# Minibinder variants against ribonuclease VapC

The target is ribonuclease VapC from Actinomycetota.

Target sequence: MLVVDASVLAVALADDGSDGDAARTRLRGETLAAPELVDLEVASVLRRQNRVGLLDNRRAELAMTDLRALPMNRAGHLALLPRCWELRDNLTTYDAAYVALAEALDTTLLTGDKRLAHATGPTCTIELLRKPRG

Starting binder sequence: GVELSEENLQLVDRFPQQAIQTKEFKAAVAADTSKAATKFLVDLEFAATKELRKDPEYGGDPELLEAVVNQLIADAGDEIKARAEALKQ

Structure prediction before any mutation:
Amino acid sequence: MLVVDASVLAVALADDGSDGDAARTRLRGETLAAPELVDLEVASVLRRQNRVGLLDNRRAELAMTDLRALPMNRAGHLALLPRCWELRDNLTTYDAAYVALAEALDTTLLTGDKRLAHATGPTCTIELLRKPRG
Amino acid sequence: GVELSEENLQLVDRFPQQAIQTKEFKAAVAADTSKAATKFLVDLEFAATKELRKDPEYGGDPELLEAVVNQLIADAGDEIKARAEALKQ
Repeated sequence: MLVVDASVLAVALADDGSDGDAARTRLRGETLAAPELVDLEVASVLRRQNRVGLLDNRRAELAMTDLRALPMNRAGHLALLPRCWELRDNLTTYDAAYVALAEALDTTLLTGDKRLAHATGPTCTIELLRKPRG
Repeated sequence: GVELSEENLQLVDRFPQQAIQTKEFKAAVAADTSKAATKFLVDLEFAATKELRKDPEYGGDPELLEAVVNQLIADAGDEIKARAEALKQ
């Protein structure tokens, strides 16, 4: 099982290049979990990429369809709040939700965000998604 | 159809009572930490969602399923706090 954040999912769903290939390879065979908010966060990333011309309309619509179909265990926010609040001095509430879920599931949080990967306060393993380099 | 089995109707009414009799609930109360409470509530949410999805009424109505599960989680969270406070006395 692997907890994933929006940075990882957006790359996996929308990047046709080597970064997307690395993300999809890392996720292959894993059972995925995330806070329900991940869907809005991914949609926000895709919207921004589309508006600035980095992602055309067809690819953005395909990525949104794939997000909706993604077999992922989505956790509600109420269950995460006790730990999110405890982490409030170390992390944004959004980042704390991913950490709280990974801790609860006793599993790794996979992220593309270096600041989250090196944060103090979490007790789960936080793995930084590696970019492929030959 | 849309009709609930008697087992699933009883699940909606009895799930908080069954949750508080588990070793996992008792461990969360005894630990009295935010991490332990969150772990129990996440495990409860996933288990309850999985069971209710099997019921055609809940599995066919995502809004109803979410509302029932959210109420179960809120009730279980309140019970953890109440029992943990009682043990301190």

All structures and outcomes described here are predictions from a structural model, and none has been verified by measurement.

## 1. D43H

D43H, computed against the starting design, is positive for binding. On binder helix 3, Asp43 only grazes target Ala104, whereas His43 hydrogen-bonds to its backbone. Binder Lys39 gives up its own bond to that backbone and forms a salt bridge with target Asp106. Binder Lys35 also meets target Glu103, and binder Thr38 gains a hydrogen bond to the backbone of target Ala79.

Histidine can donate a hydrogen bond where aspartate normally cannot, which may free the lysine for a charged partner. This variant becomes the current lead.

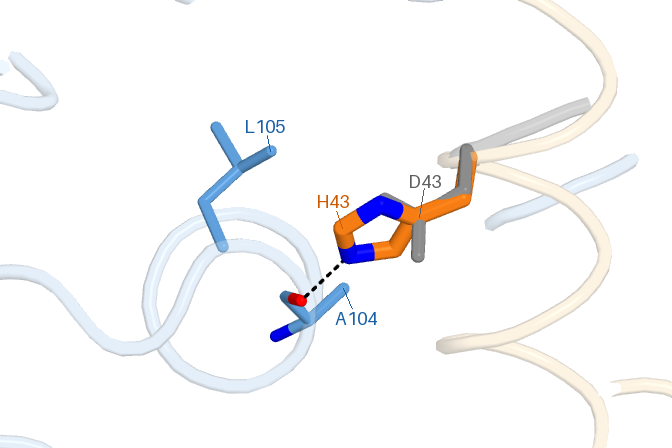
D43H beside target Ala104 and Leu105, with the old side chain in gray, the new one in orange and target residues in blue. The close-ups each come from a single predicted structure, whose polar contacts are dashed; the text counts only contacts that most of the models share.

## 2. T49V

The T49V variant is predicted to bind about as well as the current lead. Neither threonine nor valine makes lasting contact with the target from this helix 3 position, so the hydroxyl probably matters little. Binder Lys35 loses touch with target Glu103 at no evident cost. Thr49 stays.

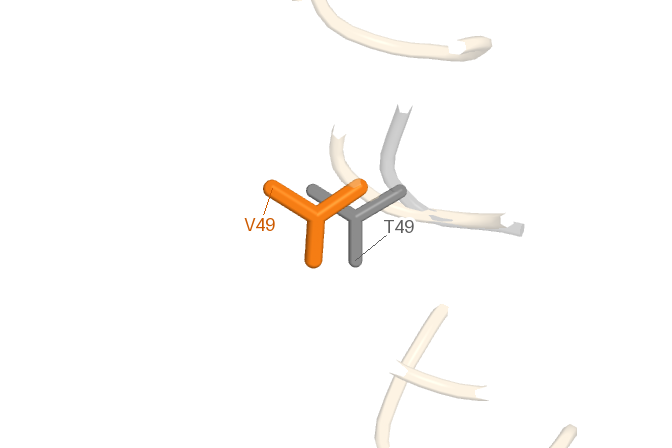
T49V, with no target residue near enough to be drawn.

## 3. F46V

The F46V mutant is expected to bind far less avidly than the current lead. Binder Phe46 rests against target Asn73, Ala75 and Leu105, and with valine the binder cannot be placed reliably on the target. The short, branched side chain probably fails to span the strand and helix surface that the ring covers. Phe46 stays.

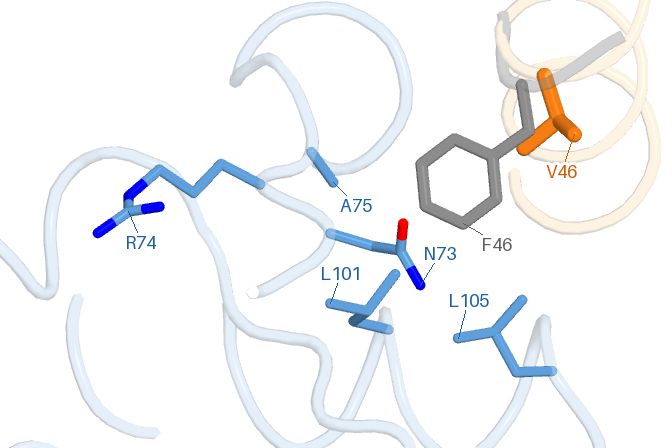
F46V among target Asn73, Arg74, Ala75, Leu101 and Leu105.

## 4. A37I

Introduced into the current lead, A37I produces a large loss in predicted binding. Binder Ala37, on helix 3, has no persistent target contact, yet isoleucine leaves the complex without a dependable arrangement. Lost contacts at this position cannot explain that, though added bulk might crowd nearby target Pro82 or disturb the binder's own packing. Ala37 is kept.

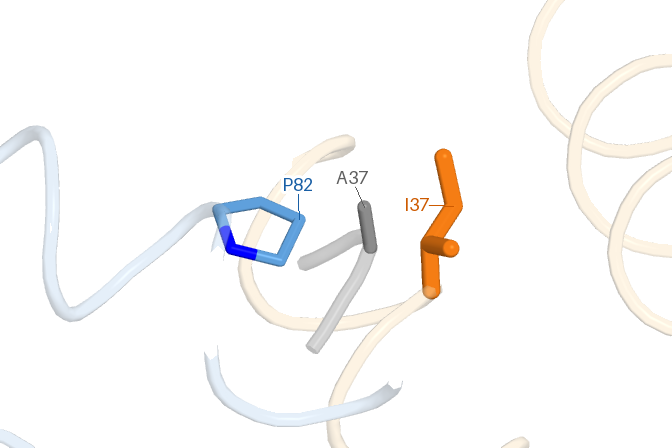
A37I near target Pro82.

## 5. T38S

Computed against the current lead, T38S is essentially flat for binding. Serine keeps binder Thr38's hydrogen bonds to the backbone of target Ala79 and Arg83, but loses its packing against target Leu80 and Arg83. The contact between binder Lys35 and target Glu103 also goes. The hydroxyl thus appears to matter more than the methyl group. Thr38 remains.

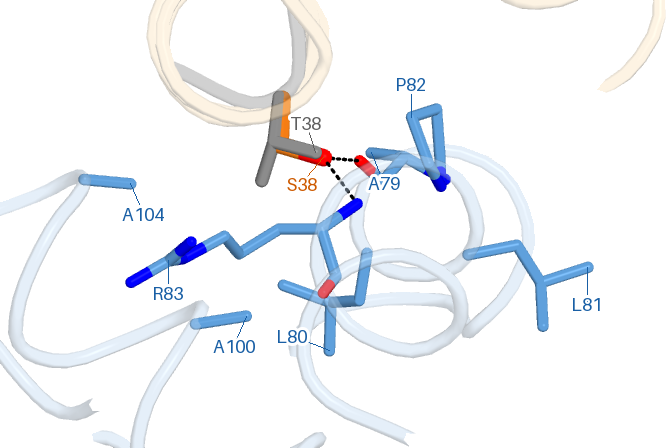
T38S with nearby target residues, including Ala79, Leu80 and Arg83.

## 6. S34P

The S34P variant is predicted to be a stronger binder than the current lead. Proline loses serine's hydrogen bond to the backbone of target Pro82 but still lies against target Pro82 and Glu86. Next door, binder Lys35 gains a backbone hydrogen bond to target Glu86 and packing against target Thr123.

The rigid ring may steady this end of helix 3 in a shape that suits those contacts. The variant, carrying D43H/S34P, becomes the current lead.

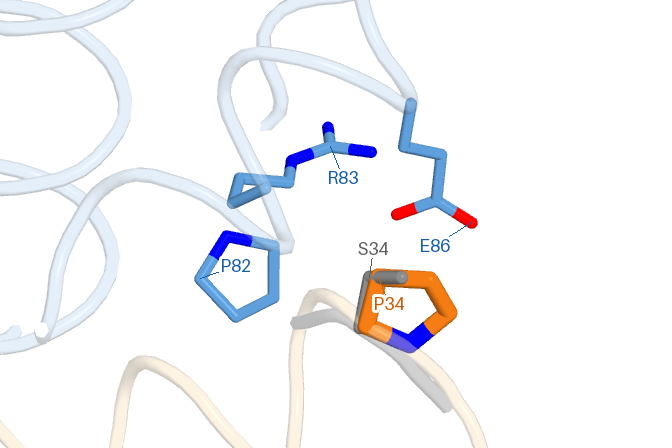
S34P beside target Pro82, Arg83 and Glu86.

## 7. T38N

The T38N mutant is expected to bind much less avidly than the current lead. Binder Thr38 hydrogen-bonds to the backbone of target Ala79 and Arg83, while asparagine yields no trustworthy model of the complex. Since serine is tolerated, the site seems to need a small hydroxyl side chain, and a larger amide may not fit despite being polar. Thr38 stays.

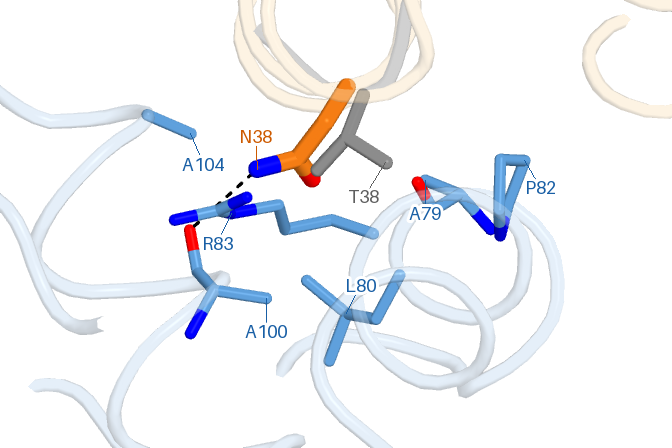
T38N with nearby target residues, including Ala79, Leu80 and Arg83.

## 8. I73Y

In the current lead, I73Y causes a large drop in modelled binding. Binder Ile73 reaches from helix 5 to target Leu78 and Ala79. With tyrosine the binder's placement becomes uncertain, perhaps because a long ring with a polar tip fits this small nonpolar patch poorly. Ile73 is retained.

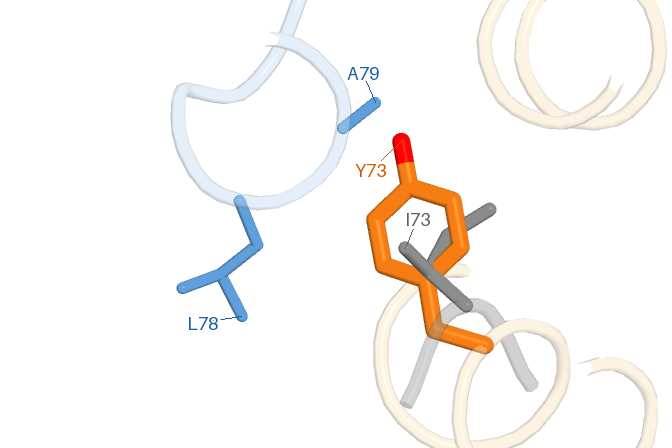
I73Y beside target Leu78 and Ala79.

## 9. P34N

P34N, computed against the current lead, is negative for binding. Asparagine keeps the contacts with target Pro82 and Glu86 and adds a hydrogen bond to the Pro82 backbone, like the one serine made. Both polar residues trail proline, which suggests that its rigidity is worth more than this bond. The binder keeps Pro34.

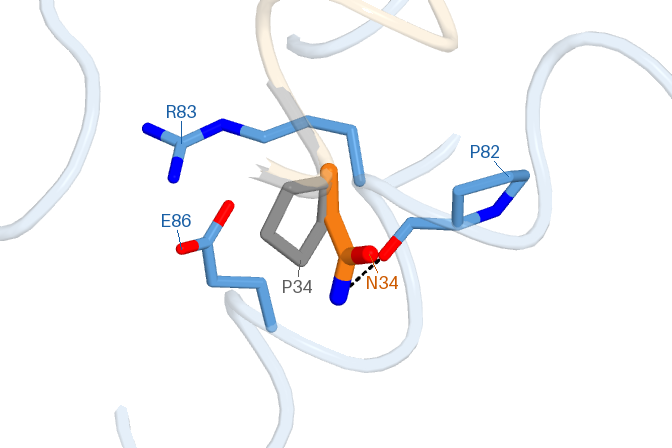
P34N beside target Pro82, Arg83 and Glu86.

## 10. E66K

The E66K variant is a stronger binder than the current lead in the prediction. On binder helix 5, Glu66 holds a negative charge close to target Glu36, and lysine forms a salt bridge with that same residue. Turning a repulsion into an attraction is the likely source of the gain. The current lead is now D43H/S34P/E66K.

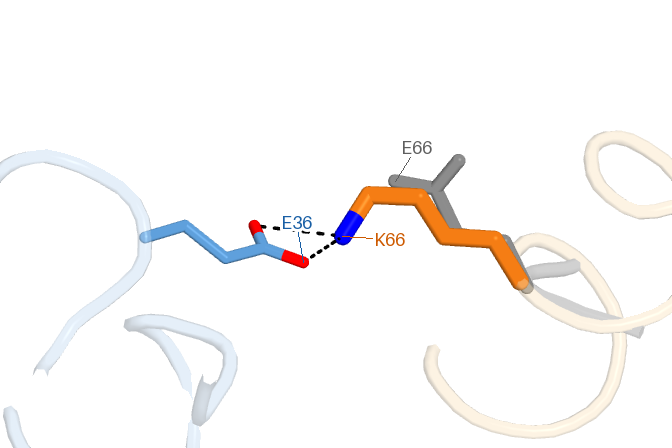
E66K opposite target Glu36.

## 11. P34Y

The P34Y mutant is expected to bind less avidly than the current lead. Tyrosine still contacts target Pro82 and Glu86, but binder Thr38 loses its hydrogen bond to the backbone of target Ala79. Replacing proline with a large aromatic group may shift how the next turn of helix 3 sits. Pro34 stays in the binder.

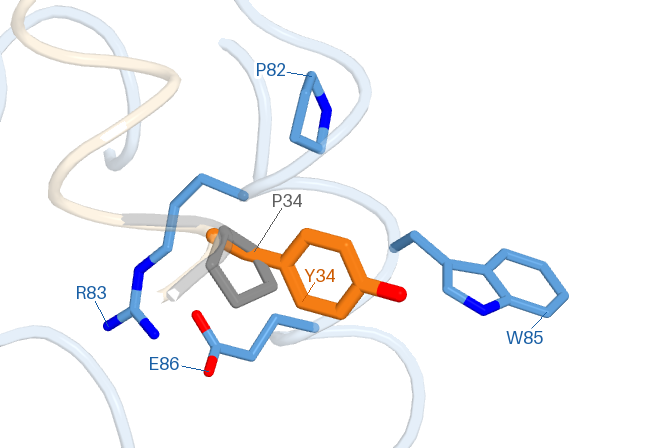
P34Y near target Pro82, Arg83, Trp85 and Glu86.

## 12. P34L

Introduced into the current lead, P34L produces a large loss in computed binding. Leucine keeps the packing against target Pro82 and Glu86. Binder Lys35, however, loses its contact with target Arg83, its backbone hydrogen bond to target Glu86 and its hydrogen bond to target Thr123. The cost seems to come from unsettling this neighbor, and the change is dropped.

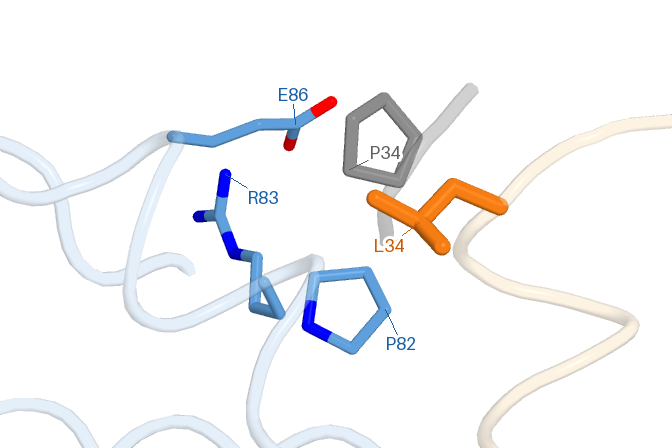
P34L beside target Pro82, Arg83 and Glu86.

## 13. I73L

Computed against the current lead, I73L is roughly neutral for binding. Binder Ile73 sits against target Leu78 and Ala79, whereas leucine only brushes Ala79. The thinner contact does not account for the level outcome, though an aliphatic side chain of equal size may simply be easy to accommodate. Ile73 remains.

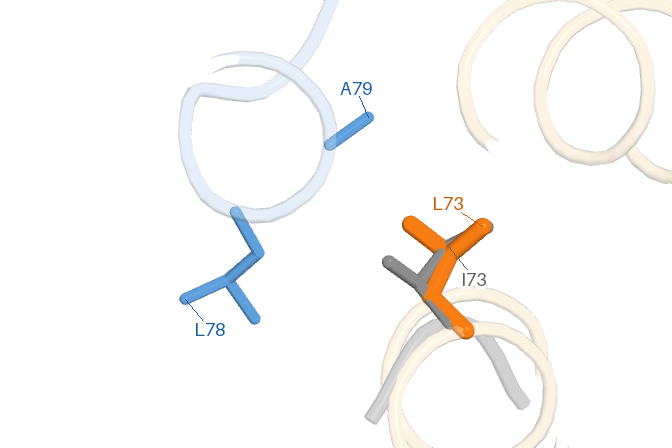
I73L beside target Leu78 and Ala79.

## 14. K39L

The K39L variant is predicted to be a weaker binder than the current lead. Binder Lys39 lies along target Ala104 and pairs with Asp106 in a target loop. Leucine cannot form that salt bridge and hardly reaches Ala104, so both the charge and the length of lysine probably contribute. Lys39 is kept.

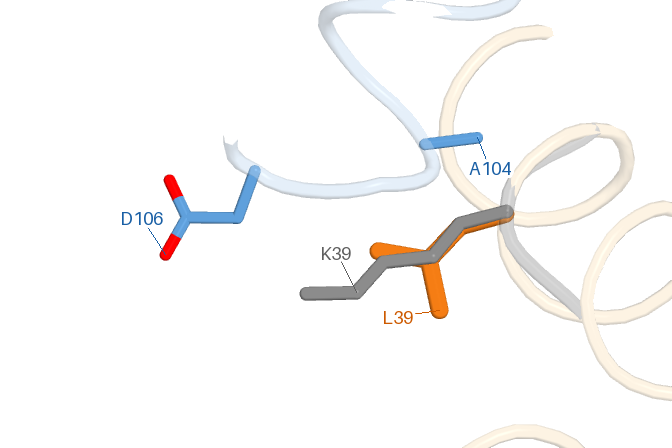
K39L near target Ala104 and Asp106.

## 15. L41A

The L41A mutant is expected to hold the target less tightly than the current lead does. Alanine still touches target Ala79, as leucine does, but binder Ile73 loses contact with target Leu78 and Ala79. Binder Leu41 may therefore act as a support from helix 3 that positions helix 5 against the target. Leu41 stays.

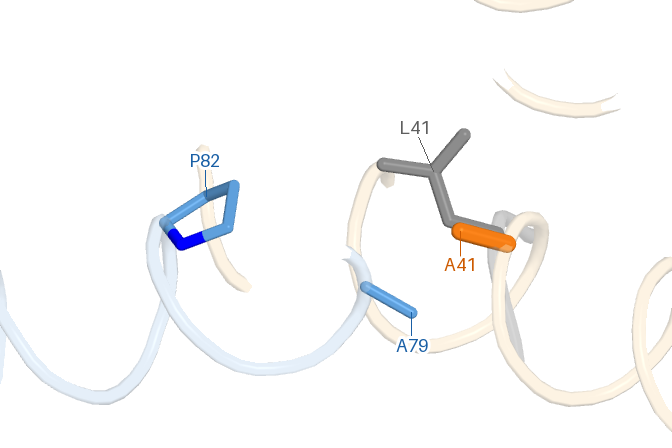
L41A near target Ala79 and Pro82.

## 16. P34K

Placed in the current lead, P34K lowers predicted binding. Lysine meets target Pro82 and Glu86 but forms no salt bridge with the glutamate. Binder Lys35 loses its backbone hydrogen bond to target Glu86 and its packing against target Thr123, the same contacts that arrived with proline. This again suggests that local backbone shape matters here, and the change is not kept.

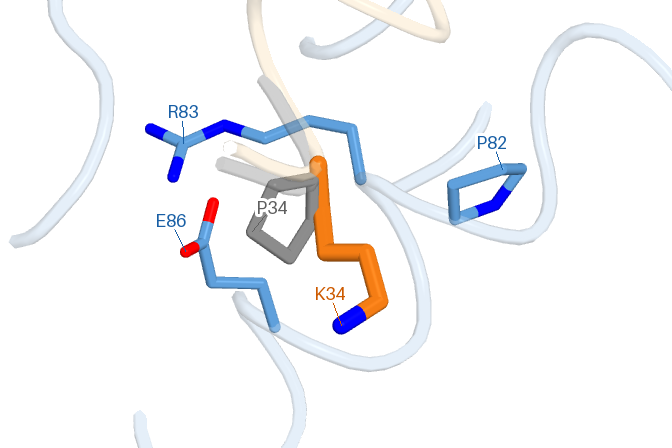
P34K beside target Pro82, Arg83 and Glu86.

## 17. I73W

I73W, computed against the current lead, is strongly negative for binding. Tryptophan finds no stable contact in place of isoleucine's with target Leu78 and Ala79. Binder Asn70 also parts from target Leu78, and binder Lys35 no longer packs against target Thr123. As with tyrosine, the ring is probably too bulky, and it may displace the binder more widely. Ile73 stays.

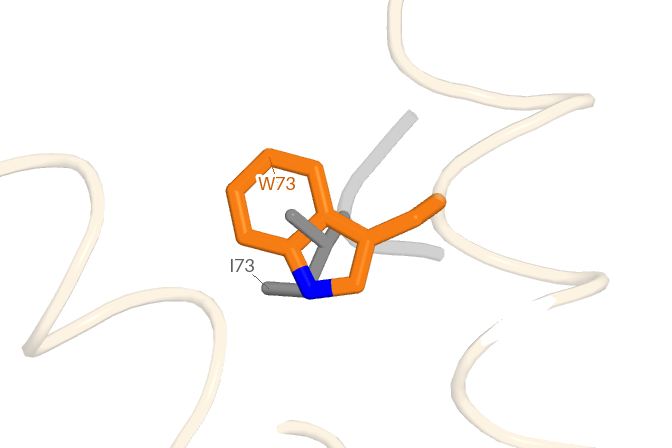
I73W, with the old binder overlaid on the new pose and no target residue near enough to be drawn.

## The final design and what the predictions favor

The best design of the series is D43H/S34P/E66K. It is predicted to bind far better than the starting design, and its interface is modelled with confidence.

Final binder sequence: GVELSEENLQLVDRFPQQAIQTKEFKAAVAADTPKAATKFLVHLEFAATKELRKDPEYGGDPELLKAVVNQLIADAGDEIKARAEALKQ

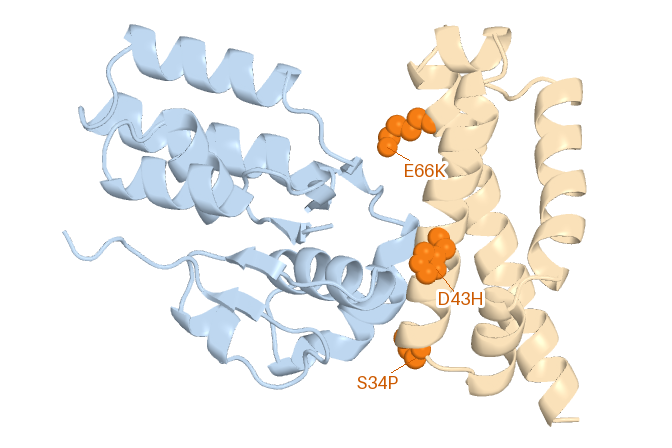
The final complex, with the target in pale blue, the binder in pale orange and the changed binder side chains Pro34, His43 and Lys66 as orange spheres.

Binder helix 3 carries most of the interface. At one end, the predictions favor proline at position 34, against target Pro82 and Glu86, with binder Lys35 engaging target Arg83, Glu86 and Thr123. They favor a small hydroxyl side chain at 38 and histidine over aspartate at 43, both bonding to target backbone, along with lysine at 39 to pair with target Asp106.

For nonpolar packing, they prefer leucine to alanine at binder position 41 and phenylalanine to valine at 46. Binder Val42 contacts target Leu101, Ala104 and Leu105, and binder Glu45 contacts target Ala75 and Gly76, though neither position is varied. On helix 5, the predictions favor a positive charge at 66 facing target Glu36, and isoleucine or leucine at 73 near target Leu78 and Ala79.

In the binder, the predictions argue against replacing Pro34, shrinking Leu41 or Phe46, removing the charge of Lys39, or leaving an acid at 66. They also disfavor added bulk where space appears limited: isoleucine at 37, asparagine at 38, and tyrosine or tryptophan at 73.